# Fitting a helical minibinder to 5-formyltetrahydrofolate cyclo-ligase

The starting design is a 73-residue minibinder that lays two helices against 5-formyltetrahydrofolate cyclo-ligase from Bacillales. Helix 1 runs mostly along the target's loops, while helix 2 reaches both the loops and a helix near the target's N-terminus.

Target sequence: MMNKKEIRVYVREQFSMLASEEREKRGREIHGELFGQSFWKQARIVAVTVDTYQEIPTRPIIEKAWREGKTIVVPKVDRERHQLDFYTLTSFLHLENGNHGLQEPMPSKCEQIAKENIDFVIVPGLAFNRAGYRIGFGGGYYDRFLENYQGKTAALAFSFQLFPSLPIETHDLPVHHLVTEQA

Starting design: SKLERLIDMYLRVLEIYNNVEASYKKILKEYKASGGSPKAKKLAEELDDLQDEMRALIKHLAQIVREIIAVLQ

Predicted complex (target, then binder):
Amino acid sequence: MMNKKEIRVYVREQFSMLASEEREKRGREIHGELFGQSFWKQARIVAVTVDTYQEIPTRPIIEKAWREGKTIVVPKVDRERHQLDFYTLTSFLHLENGNHGLQEPMPSKCEQIAKENIDFVIVPGLAFNRAGYRIGFGGGYYDRFLENYQGKTAALAFSFQLFPSLPIETHDLPVHHLVTEQA
Amino acid sequence: SKLERLIDMYLRVLEIYNNVEASYKKILKEYKASGGSPKAKKLAEELDDLQDEMRALIKHLAQIVREIIAVLQ
Repeated sequence: MMNKKEIRVYVREQFSMLASEEREKRGREIHGELFGQSFWKQARIVAVTVDTYQEIPTRPIIEKAWREGKTIVVPKVDRERHQLDFYTLTSFLHLENGNHGLQEPMPSKCEQIAKENIDFVIVPGLAFNRAGYRIGFGGGYYDRFLENYQGKTAALAFSFQLFPSLPIETHDLPVHHLVTEQA
Repeated sequence: SKLERLIDMYLRVLEIYNNVEASYKKILKEYKASGGSPKAKKLAEELDDLQDEMRALIKHLAQIVREIIAVLQ
């Protein structure tokens, strides 16, 4: 069984080799499946990352949410506290380059939202199993965020991110829903 | 056009690479200052992950270049 580092390296390589048009096409399939779900339709305050091109595209998800009148919140890393803080995002112009190549909300332009007010989270990850467990990007930030989080969670995954078995630990928390491209 | 989208994507991935490299340099400075503490082990793992990310981004840039070349031929 592959260890966490081997899985992360493999998945990052698959994203790097994926042709740009294919990434967009597969992304649109996942977006369509997501938007058809009741947990998307019912959600009012949605947490999502701004994608880095080494991920499934999320900018179209953010735009769709805005058109539907949903509130989007995006994470900012607090390395000293080892936690994620979430801020409203009303324009991509309110993003700044953050840690590790992430785009993060400008605190001076964006309102911080408490964890308890977020009703749906799209949880990022590199690899997943069918039970909803994941291998993250290596910081443990979402694992900490999900402690005592009471809202709904989903993950988006291309087929190459799905593994029958993952090296998961006793305290790991799965997401409620996993959305993949159609076969 | 397809070429314009590929060039834009190349430039955006390059910007991400530069930001990850900047993070790597910052964390390396913290690592050198950590004095071998338990903090040093966490910082070393972070540096290793950032190196893996940079390698993947270089491969991604190379793939976009191949797509650009294919459009130009």

The binder's M9, R12, V13 and H60 gather around target Y53, and salt bridges link the binder to target K5, E13, E21 and R79. Every structure and outcome here comes from computational prediction, with no measurement of binding. Each trial makes one substitution in the current lead, the best-ranked design so far.

## Polar side chains around the rim

Does E30Q, which removes a charge from helix 1, make a difference? It ranks worse than the starting design and is dropped. Binder E30 forms a salt bridge with target R79, whereas glutamine finds no lasting partner. The two side chains are similar in size, so the lost charge is the likely cause.

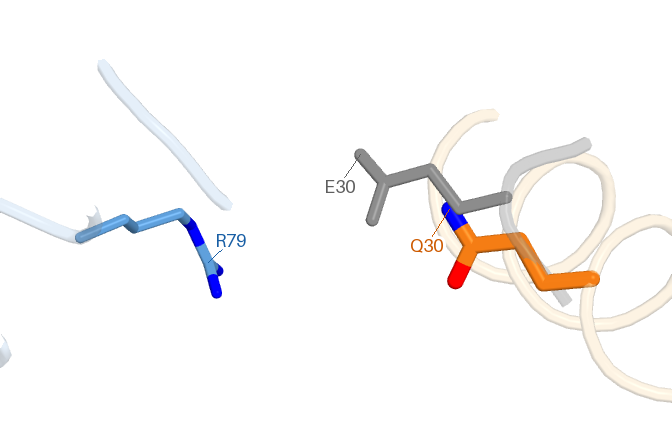
E30Q beside target R79, with the old side chain in gray, the new one in orange and the target in blue. The close-ups each come from a single predicted structure, whose polar contacts are dashed; some don't hold up in repeat predictions, and the text doesn't count them.

What about Q63I, on helix 2? It is predicted to diminish binding, so Q63 stays. Either side chain rests against target M17. Elsewhere, binder R5 gains a salt bridge to target E21 and binder I27 meets target R79, but binder E67 loses its hold on target A19 and the S20 backbone. Those losses may outweigh the gains.

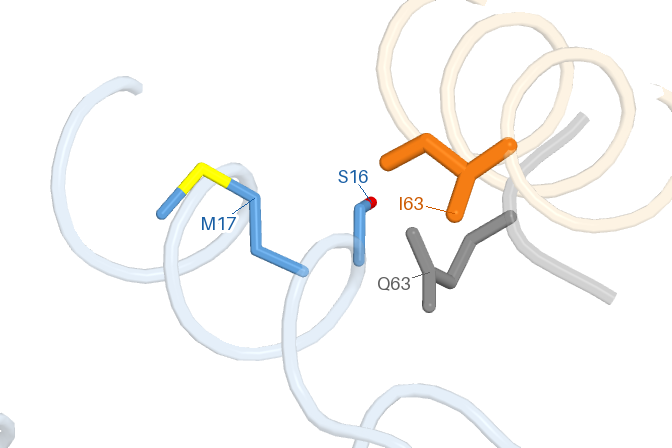
Q63I with target S16 and M17.

How does E15S fare on helix 1? It ranks better and becomes the current lead. Binder E15 hydrogen-bonds to target N97, which the shorter serine only grazes. The contacts do not explain why giving up that bond helps.

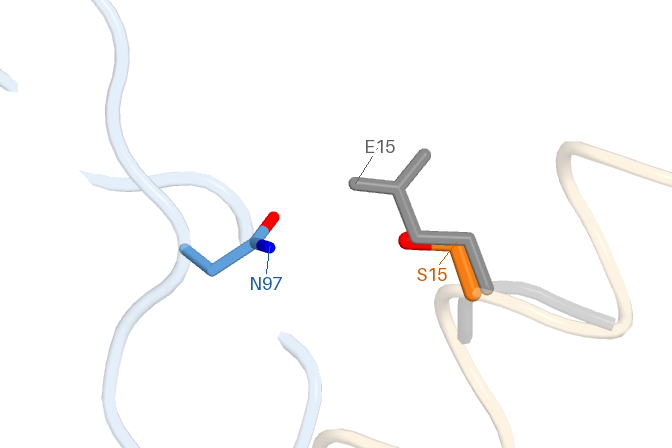
E15S next to target N97.

## Helix 2 and the target's loops

What happens when E67D shortens an acidic side chain late in helix 2? The substitution is predicted to destabilize the complex severely and is set aside. Binder E67 lies against target A19 and hydrogen-bonds to both the backbone and side chain of target S20. With aspartate, the binder cannot be placed reliably. The charge is unchanged, which suggests that reach matters here.

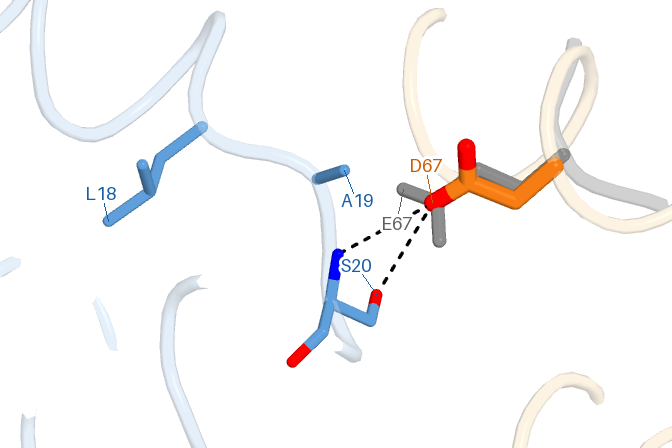
E67D near target L18, A19 and S20.

What does L57Y do in the middle of helix 2? It is predicted to boost binding greatly and joins E15S in the current lead. Leucine sits against target Q54. Tyrosine keeps that contact and adds hydrogen bonds to the backbone and side chain of target T52, plausibly satisfying polar groups that leucine cannot.

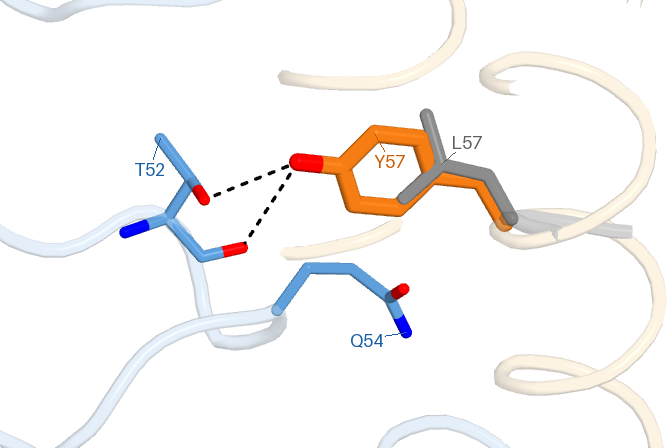
L57Y with target T52 and Q54.

How does Y57R compare at the same position? It ranks about the same, so tyrosine stays. Arginine reproduces the bonds to target T52 and the packing against Q54, although binder H60 loses its hydrogen bond to that glutamine. A long side chain with a hydrogen-bonding tip seems sufficient, with or without a ring.

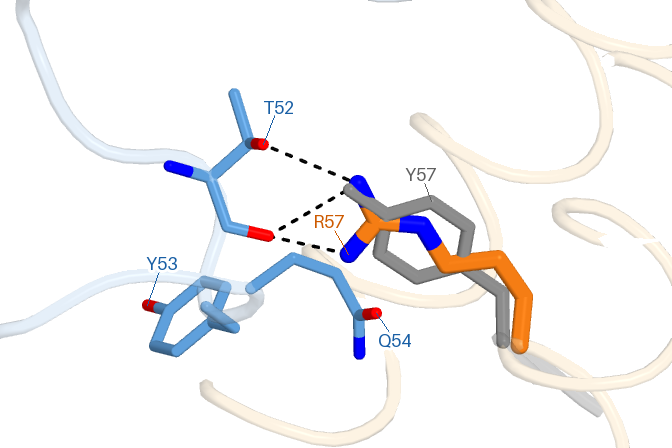
Y57R among target T52, Y53 and Q54.

What follows when E46G removes a side chain early in helix 2? Affinity is expected to fall sharply, and E46 is retained. The glutamate forms a salt bridge with target R79 and both touches and hydrogen-bonds to target H100. Glycine maintains none of this, and its flexibility may also weaken the helix.

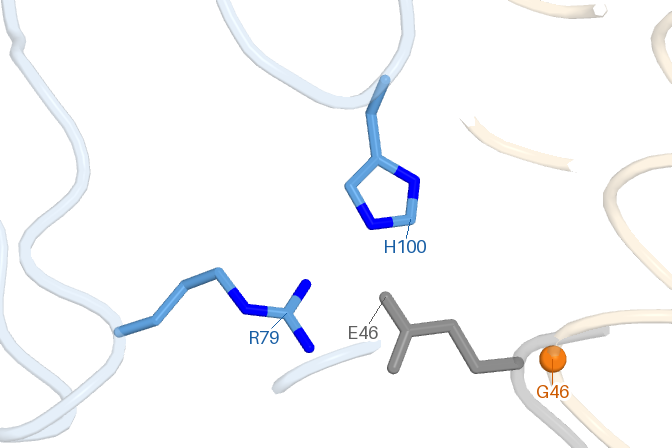
E46G beside target R79 and H100.

How is A56N received, midway along helix 2? It ranks far worse and is discarded. Like alanine, asparagine leans on target R12 and hydrogen-bonds through its backbone to target S16, so the contacts offer no explanation. A larger polar group may be awkward here, and asparagine is also a poorer helix former.

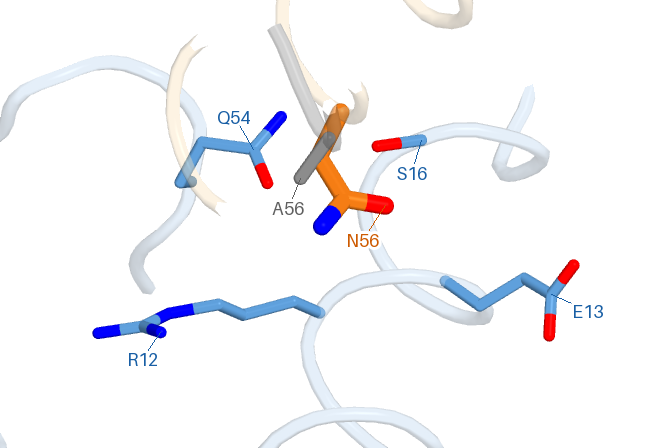
A56N amid target R12, E13, S16 and Q54.

What if E67F puts an aromatic ring late in helix 2? This is computed to be highly unfavorable, leaving the current lead unchanged. The prediction no longer settles on a dependable binding arrangement. Phenylalanine's side chain cannot make glutamate's hydrogen bonds to target S20, and bulk is apparently no replacement.

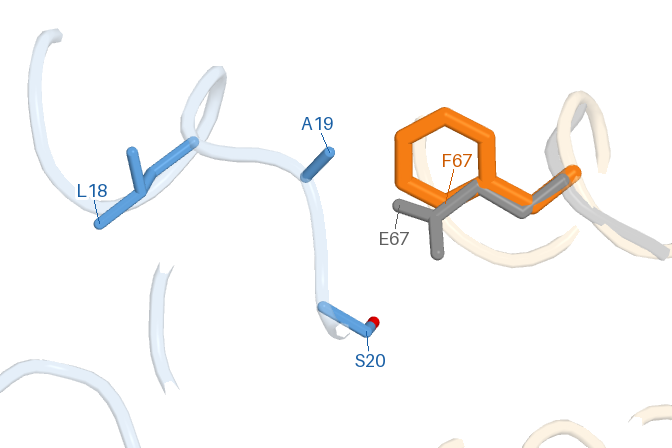
E67F laid onto the earlier design's pose, with target L18, A19 and S20.

## Along the edges of both helices

Does I27M, on helix 1, shift the ranking? It comes out about level and is not adopted. Isoleucine only brushes target R79, and methionine is just as loosely engaged with target H100. Binder E46 loses its contacts with H100 at little apparent cost, hinting that its salt bridge is the more important interaction.

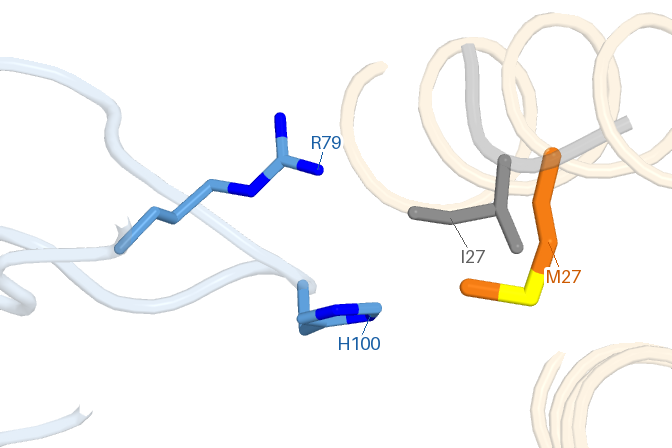
I27M near target R79 and H100.

What does reversing a charge with E67R do? It is expected to reduce affinity drastically, so glutamate stays. Where E67 holds target A19 and S20, the arginine variant yields no trustworthy placement. Aspartate, phenylalanine and arginine all fare badly, suggesting that this site needs a hydrogen-bond acceptor at glutamate's length.

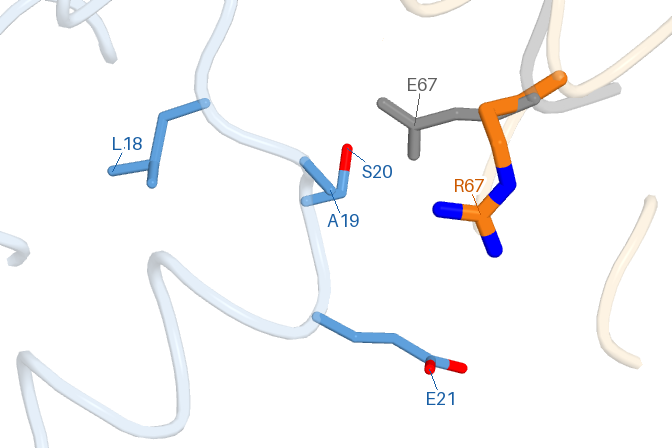
E67R overlaid on the earlier design's pose, beside target L18, A19, S20 and E21.

Does moving a side-chain branch with L50I matter on helix 2? Predicted binding is essentially unchanged, and leucine remains. Both isomers nestle against target H100, whose ring seems to accept either hydrophobic shape.

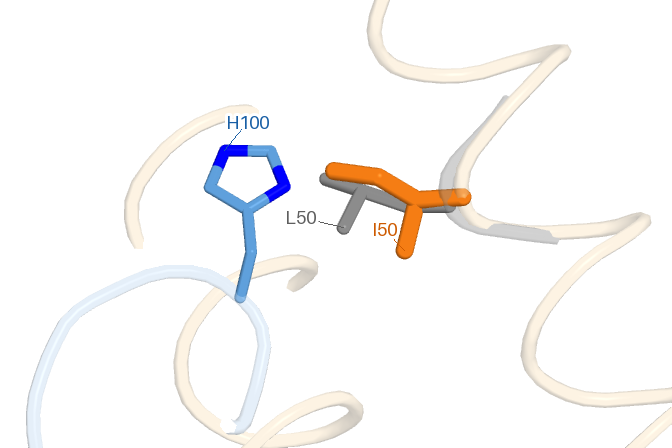
L50I against target H100.

## Around target Y53 and the N-terminal helix

What comes of R12K on the binder's helix 1? It is computed to be roughly neutral and is not carried forward. Both side chains lie against target Y53. Lysine avoids arginine's close approach to the positively charged target R59, but any relief from repulsion does not show in the ranking.

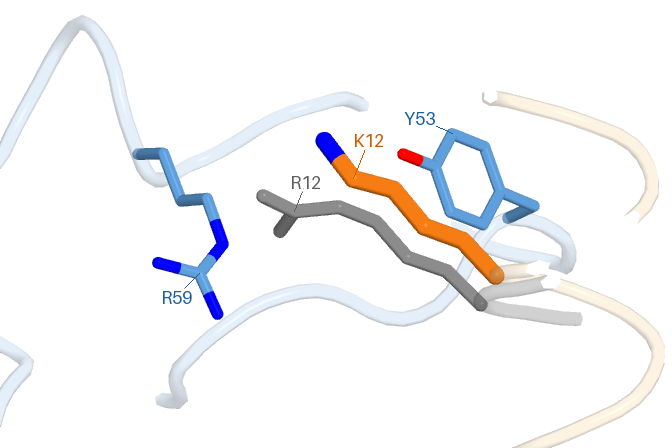
Binder R12K with target Y53 and R59.

How does the complex respond to D52Y on helix 2? The substitution is predicted to destabilize it strongly, so D52 is kept. Aspartate pairs with target K5 while touching target V9. Tyrosine still meets V9 and also reaches target R12, but gives up the salt bridge. Along this basic stretch of helix, extra packing appears a poor trade for complementary charge.

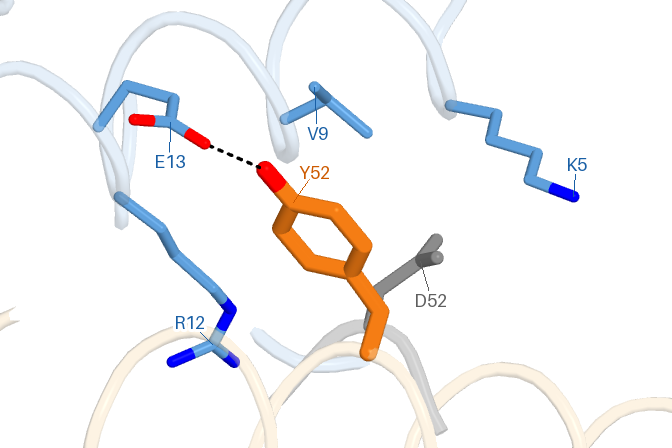
D52Y facing target K5, V9, R12 and E13.

What happens when V13W enlarges a hydrophobic side chain on helix 1? The variant ranks far worse and is left behind. Valine tucks against target Y53, while tryptophan leaves the binder's position uncertain. With several binder residues already surrounding that tyrosine, there is probably no room for an indole ring.

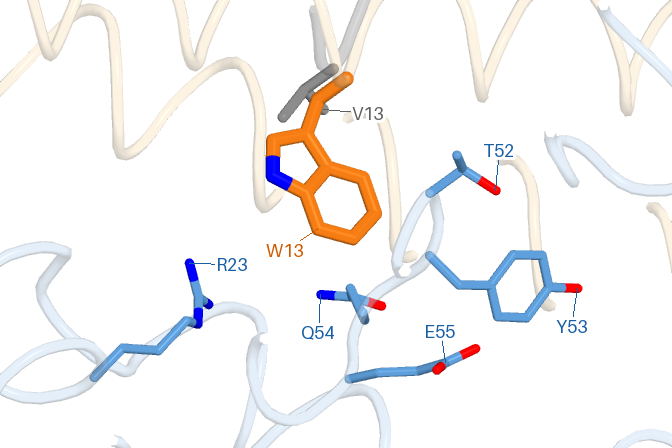
V13W with target R23, T52, Y53, Q54 and E55.

What does E53M do in the middle of helix 2? It is expected to enhance affinity and enters the current lead. Glutamate presses against target R12 without forming a salt bridge, while methionine makes only glancing contact with target R12 and H100. New contacts therefore do not explain the gain. Methionine may avoid the cost of partly burying an unpaired charge.

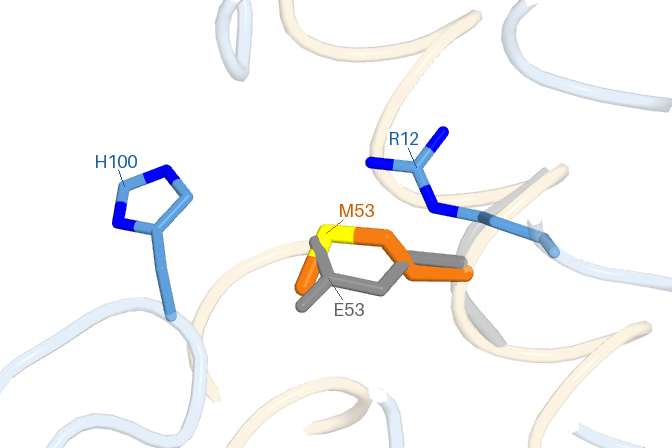
E53M with target R12 and H100.

## The interface as a whole

The best design overall carries E15S, E53M and L57Y, and it ranks far better than the start.

Final design: SKLERLIDMYLRVLSIYNNVEASYKKILKEYKASGGSPKAKKLAEELDDLQDMMRAYIKHLAQIVREIIAVLQ

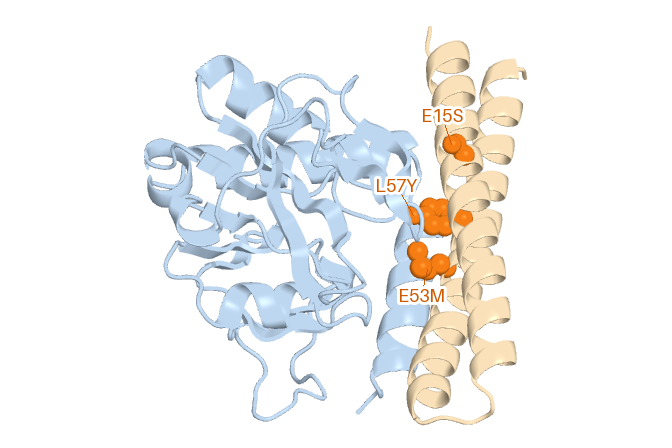
The final complex, with the target in pale blue, the binder in pale orange and the side chains that differ from the start as orange spheres.

The predictions favor a binder whose acidic residues have definite partners: E46 with target R79 and H100, D52 with target K5, and E67 with target S20. Binder E30 is also preferred to glutamine in the starting design. Acids are not favored everywhere, since serine ranks above glutamate at binder position 15, as does methionine at 53.

At binder position 57, the predictions favor a long side chain that hydrogen-bonds to target T52 while resting on Q54, and tyrosine and arginine serve about equally. Compact residues are preferred at binder V13, against target Y53, and at binder A56, against target R12. Binder positions 12, 27 and 50 tolerate the conservative substitutions tried.

The binder changes most strongly disfavored are a bulky ring at 13, glycine at 46, tyrosine in place of the acid at 52, asparagine at 56, and every tested replacement of E67, even aspartate.